Designing a nanobody against SarZ from Holdemania

How does one small protein complement oily side chains, charged side chains and bare backbone all at once? That is the problem posed by this site on SarZ, a helix-turn-helix transcriptional regulator from Holdemania, where helices and loops present a mixed surface. Covering a nonpolar group is usually favorable, whereas a polar group stripped of water needs a new partner.

The target sequence is: MKRIRRCLMQVSFSYLICQLRKDYTAFLQSRLDAFELTVGLFPYLIYLEHAGACTPSAMAKQLRQDNGHITRCLDKLEKLDCLKRCRSEQDGRAFVVSLTEKGRQICQEITAANRQWEQRALENLSEDQKNQLNQLLIQVVQDLRPAR

The starting binder, a nanobody of 125 residues, is: EVQLVESGGGLVQPGGSLRLSCAASGFTDDSFLDSWVRQAPGKGLEWIGRIDPEGFPNYNPSLKSLVTISRDNSKNTLYLQMNSLRAEDTATYYCARAQFDLLDGLFLRPKMVYWGQGTTVTVSS

A model of the two together, with the target as the first chain:
Amino acid sequence: MKRIRRCLMQVSFSYLICQLRKDYTAFLQSRLDAFELTVGLFPYLIYLEHAGACTPSAMAKQLRQDNGHITRCLDKLEKLDCLKRCRSEQDGRAFVVSLTEKGRQICQEITAANRQWEQRALENLSEDQKNQLNQLLIQVVQDLRPAR
Amino acid sequence: EVQLVESGGGLVQPGGSLRLSCAASGFTDDSFLDSWVRQAPGKGLEWIGRIDPEGFPNYNPSLKSLVTISRDNSKNTLYLQMNSLRAEDTATYYCARAQFDLLDGLFLRPKMVYWGQGTTVTVSS
Repeated sequence: MKRIRRCLMQVSFSYLICQLRKDYTAFLQSRLDAFELTVGLFPYLIYLEHAGACTPSAMAKQLRQDNGHITRCLDKLEKLDCLKRCRSEQDGRAFVVSLTEKGRQICQEITAANRQWEQRALENLSEDQKNQLNQLLIQVVQDLRPAR
Repeated sequence: EVQLVESGGGLVQPGGSLRLSCAASGFTDDSFLDSWVRQAPGKGLEWIGRIDPEGFPNYNPSLKSLVTISRDNSKNTLYLQMNSLRAEDTATYYCARAQFDLLDGLFLRPKMVYWGQGTTVTVSS
């Protein structure tokens, strides 16, 4: 069943982007609240799910972020029992971080919730419309970002 | 211009050892997560392991005792050492190179993923 707005108004592309980001970020934060996490801390858990155990300096290098910032984020995640630190056997002056079982479960639940959000957000579009929307957005993003 | 080229495959006896190489060229960045992946005939892709920019490896637990991943940054070459090979290790072996991006400090996504062409290992008497 299609929804019709009570009043049609002309909206800009930039406004639509801001509205979508706001809705998605609020959704993500609402699901992370159950785990006492913020949207700003969650990416480091997802990185560990992809990369496995690593040093904080390797994470900072890979994500192109400041080592001090990474250390502070990892400290918070460790206090929440989402990751654990051990000494590296390869370099006794470095620590290796890895996901705890809690951290792995959070990654799995949020990933599943994210798929559900996307399905619901696009549920009133046909498959052809979804594909077209995706291809158009890819083109716009690529045109705004220089090739690297 | 960027290129990943695997080498070192071939025929090997059961119980034997083999070292595969993956030479990288044309890359201007050194902050990659490098992986070895294999595909046995008629099967899906099986992750073997990865090595981070600082040289720390992570392995598929089912293969951990049989493989070692290393990298020589001076040669820009990734290695896979395989020991005690079995017939089920017959596969095409690929190296892959990934870089991640953290959009606005909030969203992790792969920035780019590159694959080599593969090298075939056959374990047979």

Every structure and outcome here is computed, with no binding experiment behind it. Numbering runs sequentially along each chain and follows no antibody scheme. Mutations always belong to the binder, whose recognition loops are CDR1, CDR2 and CDR3. Each variant is built on the running best, initially the starting design, and compared with it.

If the starting design acquires D52N and L108P, which way does binding move? Upward, by prediction. In CDR2, D52 rests against the target's A58, whereas N52 hydrogen bonds to the backbone of the target's A51 and A53. An amide can donate hydrogen bonds that a carboxylate cannot, which may suit this loop. In CDR3, P108 keeps leucine's contact with target I46 and trades Y47 for P43. Neither mutation is tested alone, and both enter the running best.

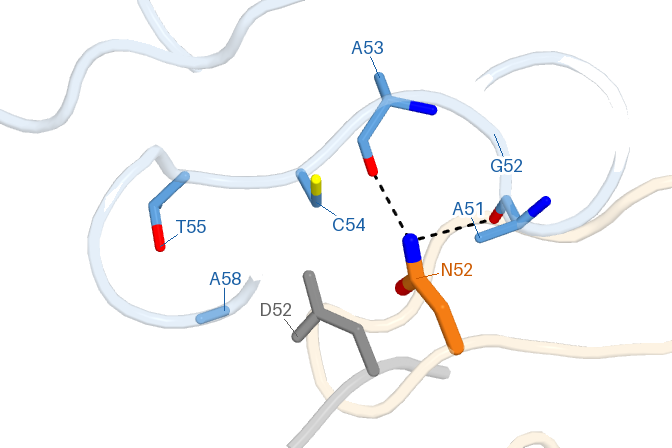
D52N is shown by target residues A51, A53 and A58, with the old side chain gray, the new one orange and the target's residues blue. The close-ups each come from a single predicted structure, whose polar contacts are dashed; the description keeps to bonds found in a majority of the models.

Is binding better after G55R, F107D and P108D, or not? It is predicted to be far worse. The binder's F107 lies against target F42, I46, I110, T111 and N114. Aspartate there hydrogen bonds to N114 but gives up the ring's contacts and brings a negative charge near the target's E118, probably a poor exchange. D108 gains a salt bridge with target R115, R55 finds no lasting partner, and the binder shifts on the site. None of the mutations is kept.

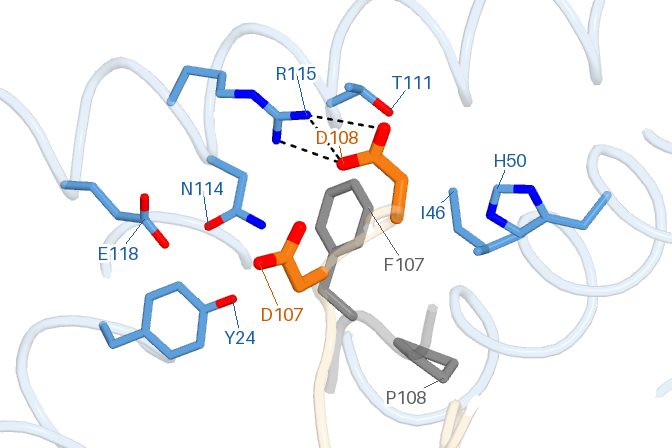
F107D and P108D are shown with target residues I46, N114, R115 and E118.

Up, down or flat: where does binding go after S31N and N52S? Down, in the model. The binder's N31 adds a hydrogen bond to the backbone of target K61, but S52 only grazes target A51 and A53. Serine may be too short to make the backbone hydrogen bonds that asparagine supplies. The running best keeps S31 and N52.

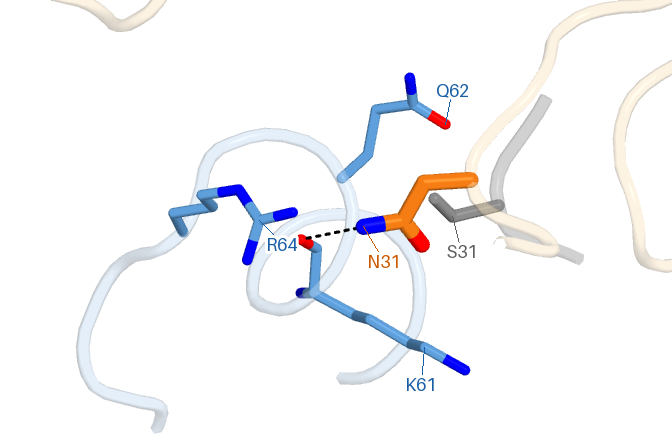
S31N is shown beside target residues K61, Q62 and R64.

Would Q99L with L102F be a step backward? Yes, predicted binding worsens, and the pair is dropped. In CDR3, position 99 has no lasting contact before or after, while F102 stays against target L63 and swaps Q65 for P43. The binder's S31 and N58 also lose hydrogen bonds to the target, though others form. The contacts do not single out either mutation as the cause.

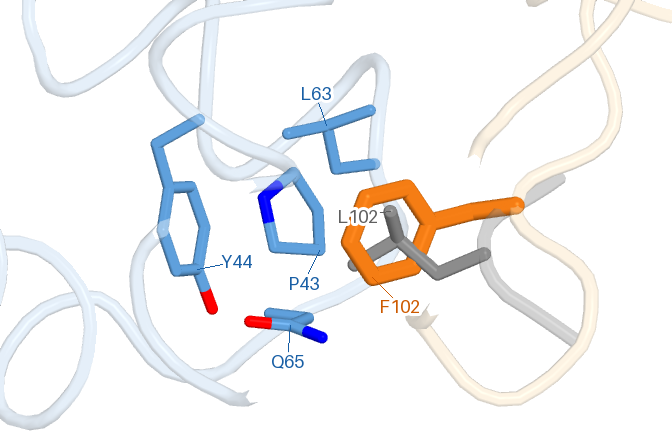
L102F is shown among target residues P43, Y44, L63 and Q65.

Were the binder to carry F32T and P108H, how would it fare against the running best? Likely far worse. Beforehand, F32 just brushes target Q62 and P108 sits against target P43 and I46. Afterward the binder cannot be placed reliably, so there are no new contacts to read. Altered loop shapes are one possible cause, and both mutations are discarded.

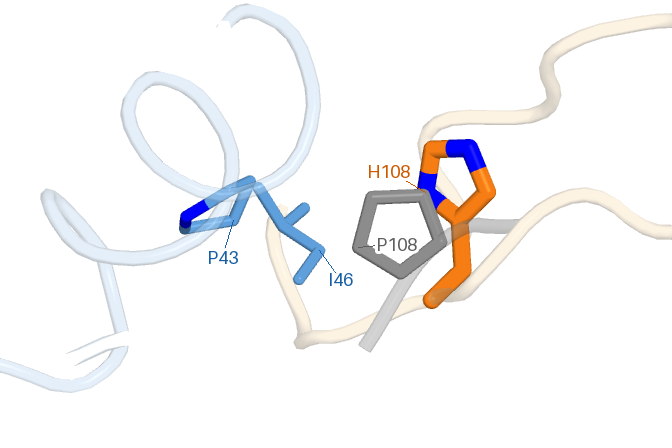
The site of P108H is shown with target residues P43 and I46.

Suppose the running best acquires L33Q and E54Y: which direction does binding take? Sharply downward, most likely, so neither is kept. The binder's L33 touches target A51 and Q62, while E54 lies along target C54, T55 and A58 and hydrogen bonds to T55. Making the first polar and the second bulky could spoil both fits, but the variant has no trustworthy modelled arrangement to confirm it.

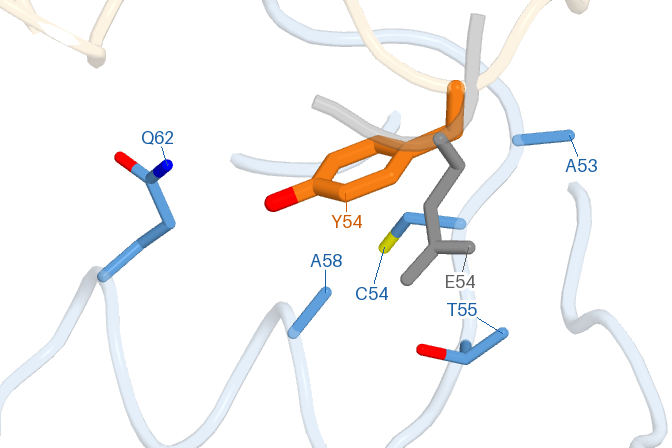
The site of E54Y is shown with target residues C54, T55 and A58.

Does binding improve after D30I and R109L, or not? No, the prediction is much worse, and the running best stands. Isoleucine cannot keep the salt bridge between binder D30 and target K61, and leucine removes the charge of R109, which only skims target N114. Lost charge pairing is a reasonable guess, though the binder's placement is again too uncertain to say.

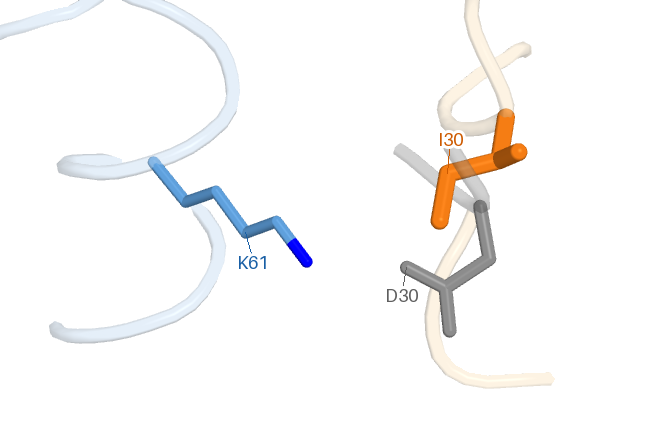
The site of D30I is shown with target residue K61.

After S31Q, L102F and D104T, is binding up, down or flat? The computed answer is down. Q31 still touches target Q62 but lacks the backbone hydrogen bond made by S31. F102 leaves target Q65 and meets Y47, H50 and L63, while T104 loses aspartate's faint contact with target R145. The binder's L106 also comes away from target R21 and T25. These losses may outweigh the ring's new contacts, and nothing carries forward.

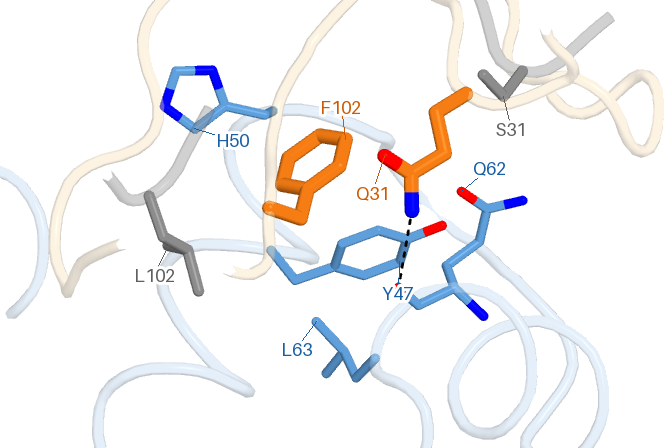
L102F and S31Q are shown by target residues Y47, H50, Q62 and L63, with the old binder laid onto the new pose.

Would L33F with L102F set this binder back? No, it is a predicted step forward, and both join the running best. In CDR1, F33 keeps leucine's contacts with target A51 and Q62 and adds Y47 and H50. F102 again trades target Q65 for Y47 and H50 while holding L63, so aromatic rings from both proteins gather together. Because L102F also appears in two losing variants, the gain plausibly comes from F33 or from the pairing.

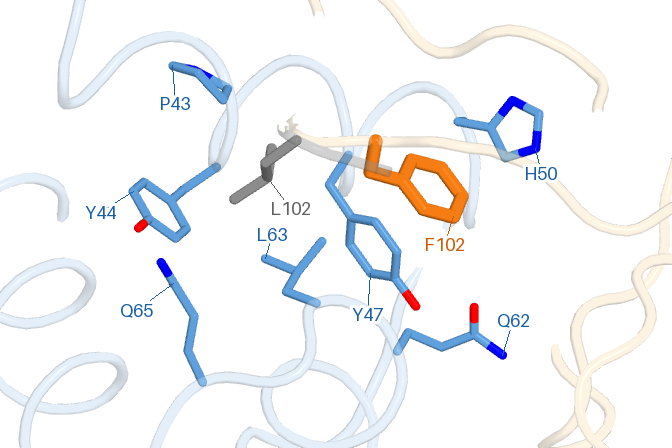
L102F is shown with target residues Y47, H50, L63 and Q65.

How would a binder carrying S31Y, F100Y and P108Y compare with the running best? It is expected to bind less well. Y31 leans on target K61 and Q62 but loses the backbone hydrogen bond to Q62. The other tyrosines merely keep existing target partners, H50 for Y100, and I46 and H50 for Y108. Meanwhile the binder's L103 leaves target P43, L63 and Q65, perhaps displaced by the added bulk. The variant is set aside.

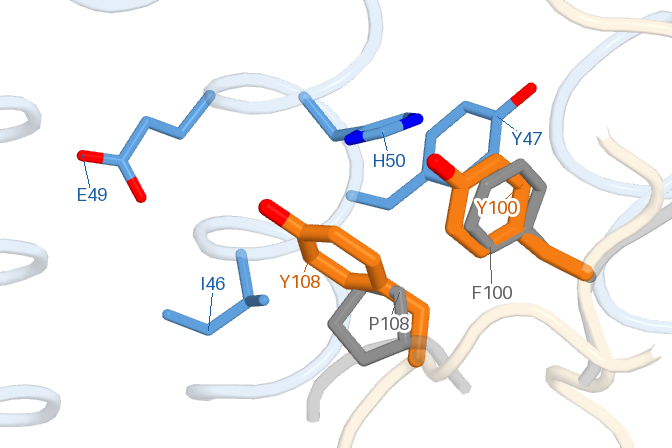
P108Y and F100Y are shown near target residues I46, Y47, E49 and H50.

If the running best takes on R50H and P53N, which way does binding move? Far downward, by prediction, so both are rejected. The binder's R50 lies against target H50 and hydrogen bonds to its backbone, whereas the shorter histidine hardly reaches it. Binder position 53 is marginal before and after. The binder shifts, and its N52 loses the bond to target A51, suggesting that arginine helps hold CDR2 in place, although removing a rigid proline could matter too.

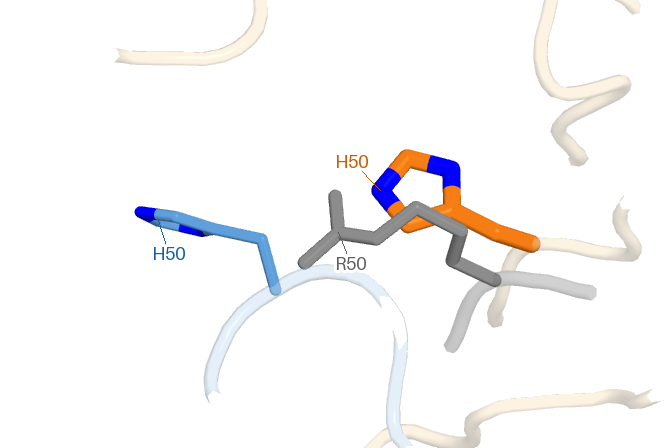
The binder's R50H is shown beside the target's H50.

Is binding better with F56Y, L103S and F107N, or not? It is modelled as worse. Y56 gains a hydrogen bond to target S88 and a contact with Q90. However, S103 abandons target P43, L63 and Q65, and N107 only brushes target Y24 and N114 where phenylalanine fits broadly against the helices. Replacing two nonpolar side chains with small polar ones probably costs more than the new bond returns. The running best is unchanged.

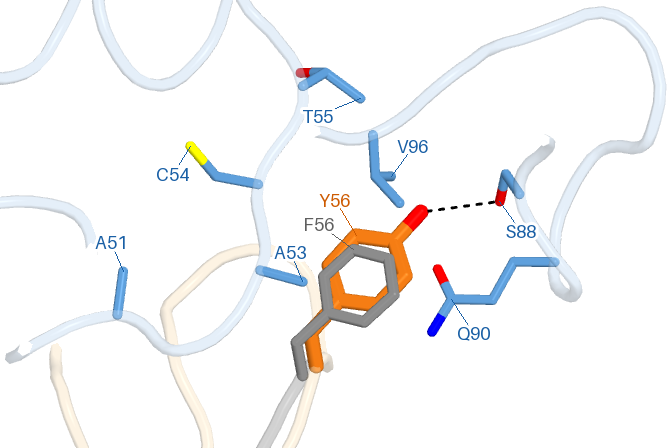
F56Y is shown with target residues A53, C54, S88, Q90 and V96.

Up, down or flat: what follows R50Q and F100L? Predicted binding goes down, and neither is kept. The binder's Q50 preserves the hydrogen bond to the backbone of target H50 but loses arginine's close fit against that residue. L100 scarcely reaches the same histidine, and binder F33 also parts from it. The hydrogen bond alone seems insufficient when so much surrounding contact goes.

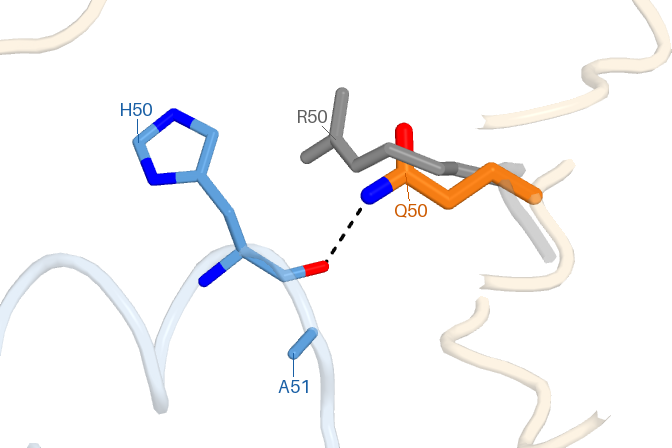
R50Q is shown next to target residues H50 and A51.

Would F56Y with P110L be a step backward? No, the prediction is more like standing still. Y56 again reaches target S88 and Q90, this time giving up C54. L110 settles against target H50, where proline has no regular contact, but binder F33 and F102 lose their hold on that histidine. Gains and losses may cancel, and the running best stays as it is.

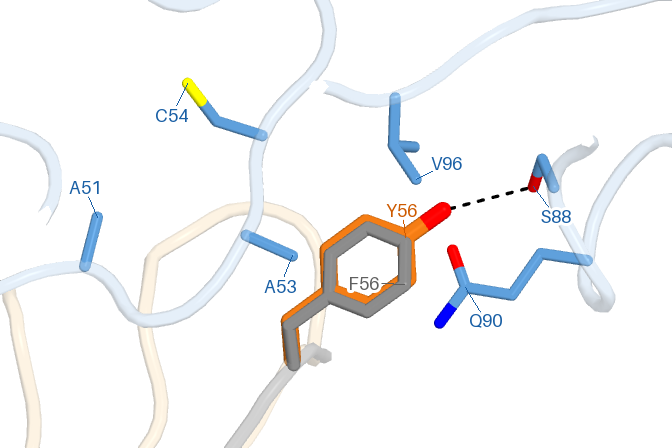
F56Y is shown amid target residues A53, S88, Q90 and V96.

Were the binder to carry N58H and F102Y, how would it fare? Likely worse than the running best. The binder's H58 touches target A51 and G52 but lacks asparagine's hydrogen bond to the backbone of target E49. Y102 holds target L63 while losing Y47 and H50, perhaps because its hydroxyl fits poorly there. The two effects cannot be separated, and both mutations are left behind.

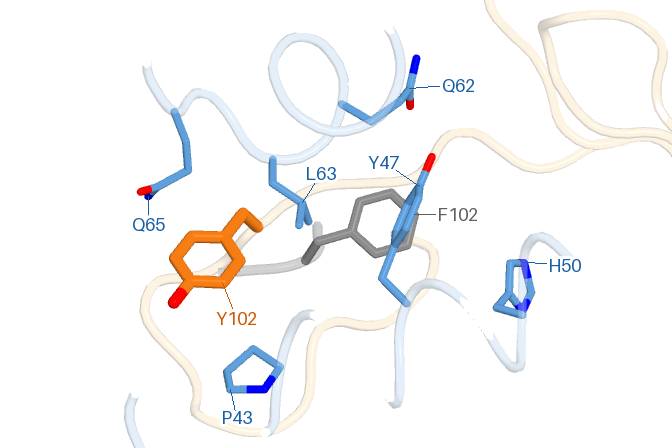
F102Y is shown with target residues Y47, H50 and L63.

Imagine the running best with R50Y and E54P: where does binding head? Steeply downward, most likely. The binder's Y50 makes only glancing contact with target H50 and loses the bond to its backbone. E54 hydrogen bonds to both the backbone and side chain of target T55 and touches A58, while proline, with no polar side chain, retains none of this. Two CDR2 attachments appear to fail together, and the variant is dropped.

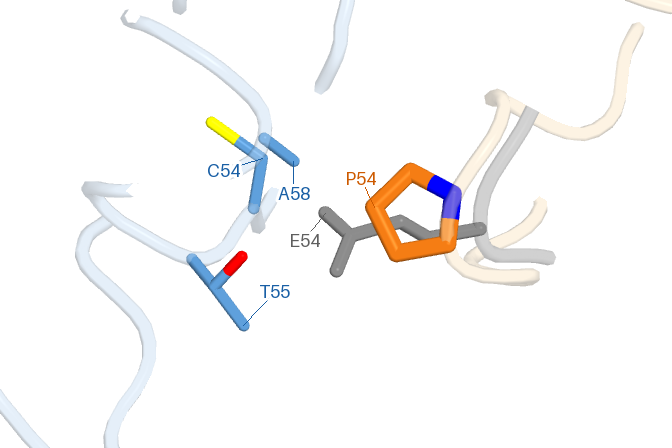
E54P is shown beside target residues C54, T55 and A58.

Is binding better after F56Y, N58V and P110L, or not? Better, the model says, and all three enter the running best. Y56 rests on target A53 and V96, without phenylalanine's C54 contact, and L110 again meets target H50. Since F56Y with P110L is flat, N58V makes the difference in this setting. Yet valine gives up the hydrogen bond to target E49 and only skims the stretch from E49 to G52, so the contacts do not explain the gain.

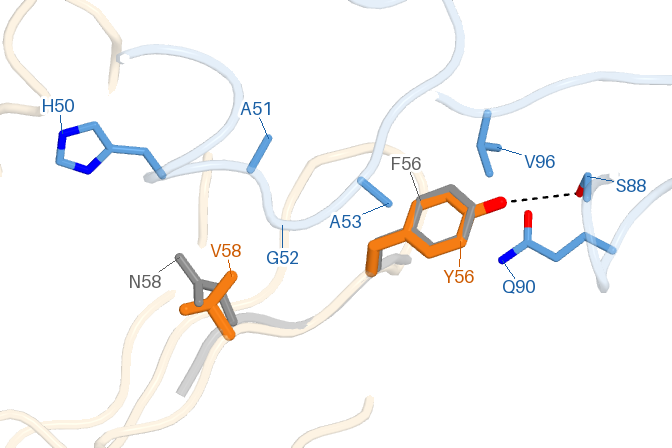
F56Y and N58V are shown with target residues H50, A51, G52, A53 and V96.

With Y56L and Q99D, is binding up, down or flat? Down, as computed, so neither is adopted. L56 keeps target A53 but loses V96, which both phenylalanine and tyrosine reach. Binder position 99 merely exchanges a faint contact with target R148 for one with Q62. The missing ring is a plausible cause, though the added charge may contribute.

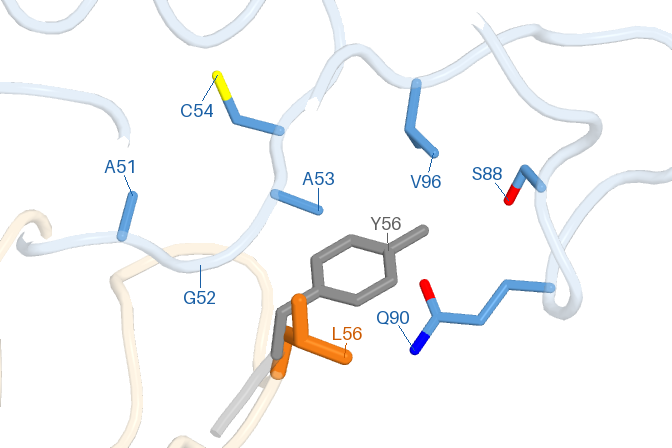
Y56L is shown near target residues A53, C54 and V96.

The overall best carries L33F, D52N, F56Y, N58V, L102F, L108P and P110L. It is predicted to bind far better than the start, with a confidently modelled interface.

Its sequence is: EVQLVESGGGLVQPGGSLRLSCAASGFTDDSFFDSWVRQAPGKGLEWIGRINPEGYPVYNPSLKSLVTISRDNSKNTLYLQMNSLRAEDTATYYCARAQFDFLDGLFPRLKMVYWGQGTTVTVSS

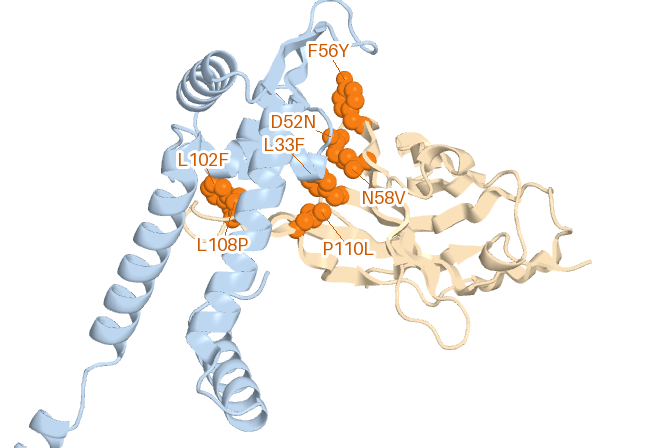
The whole final complex is shown with the target pale blue, the binder pale orange and the side chains that differ from the start as orange spheres.

What, then, does this target want from a binder? Along its stretch from H50 to T55, the predictions favor CDR2 side chains that hydrogen bond to backbone: arginine at 50, asparagine at 52 and glutamate at 54. Beside them they favor an aromatic ring at 56, reaching target V96, and valine at 58 for reasons that remain unclear.

On the helices, the predictions favor nonpolar cover. The binder's F33, F100, F102, P108 and L110 spread over target P43, I46, Y47, H50 and L63, while its F107 fits against target F42, I46, T111 and N114. A small serine at binder position 31 accompanies the backbone bond to target Q62, and the binder's D30, D101, D104 and R109 pair with the target's K61, R145, R21 and E118, respectively.

The predictions disfavor variants that put small polar residues at binder positions 103 and 107, replace R50, E54 or P108, or strip the charges from D30 and R109. Because those mutations all arrive with others, each warning is an inference from a combination.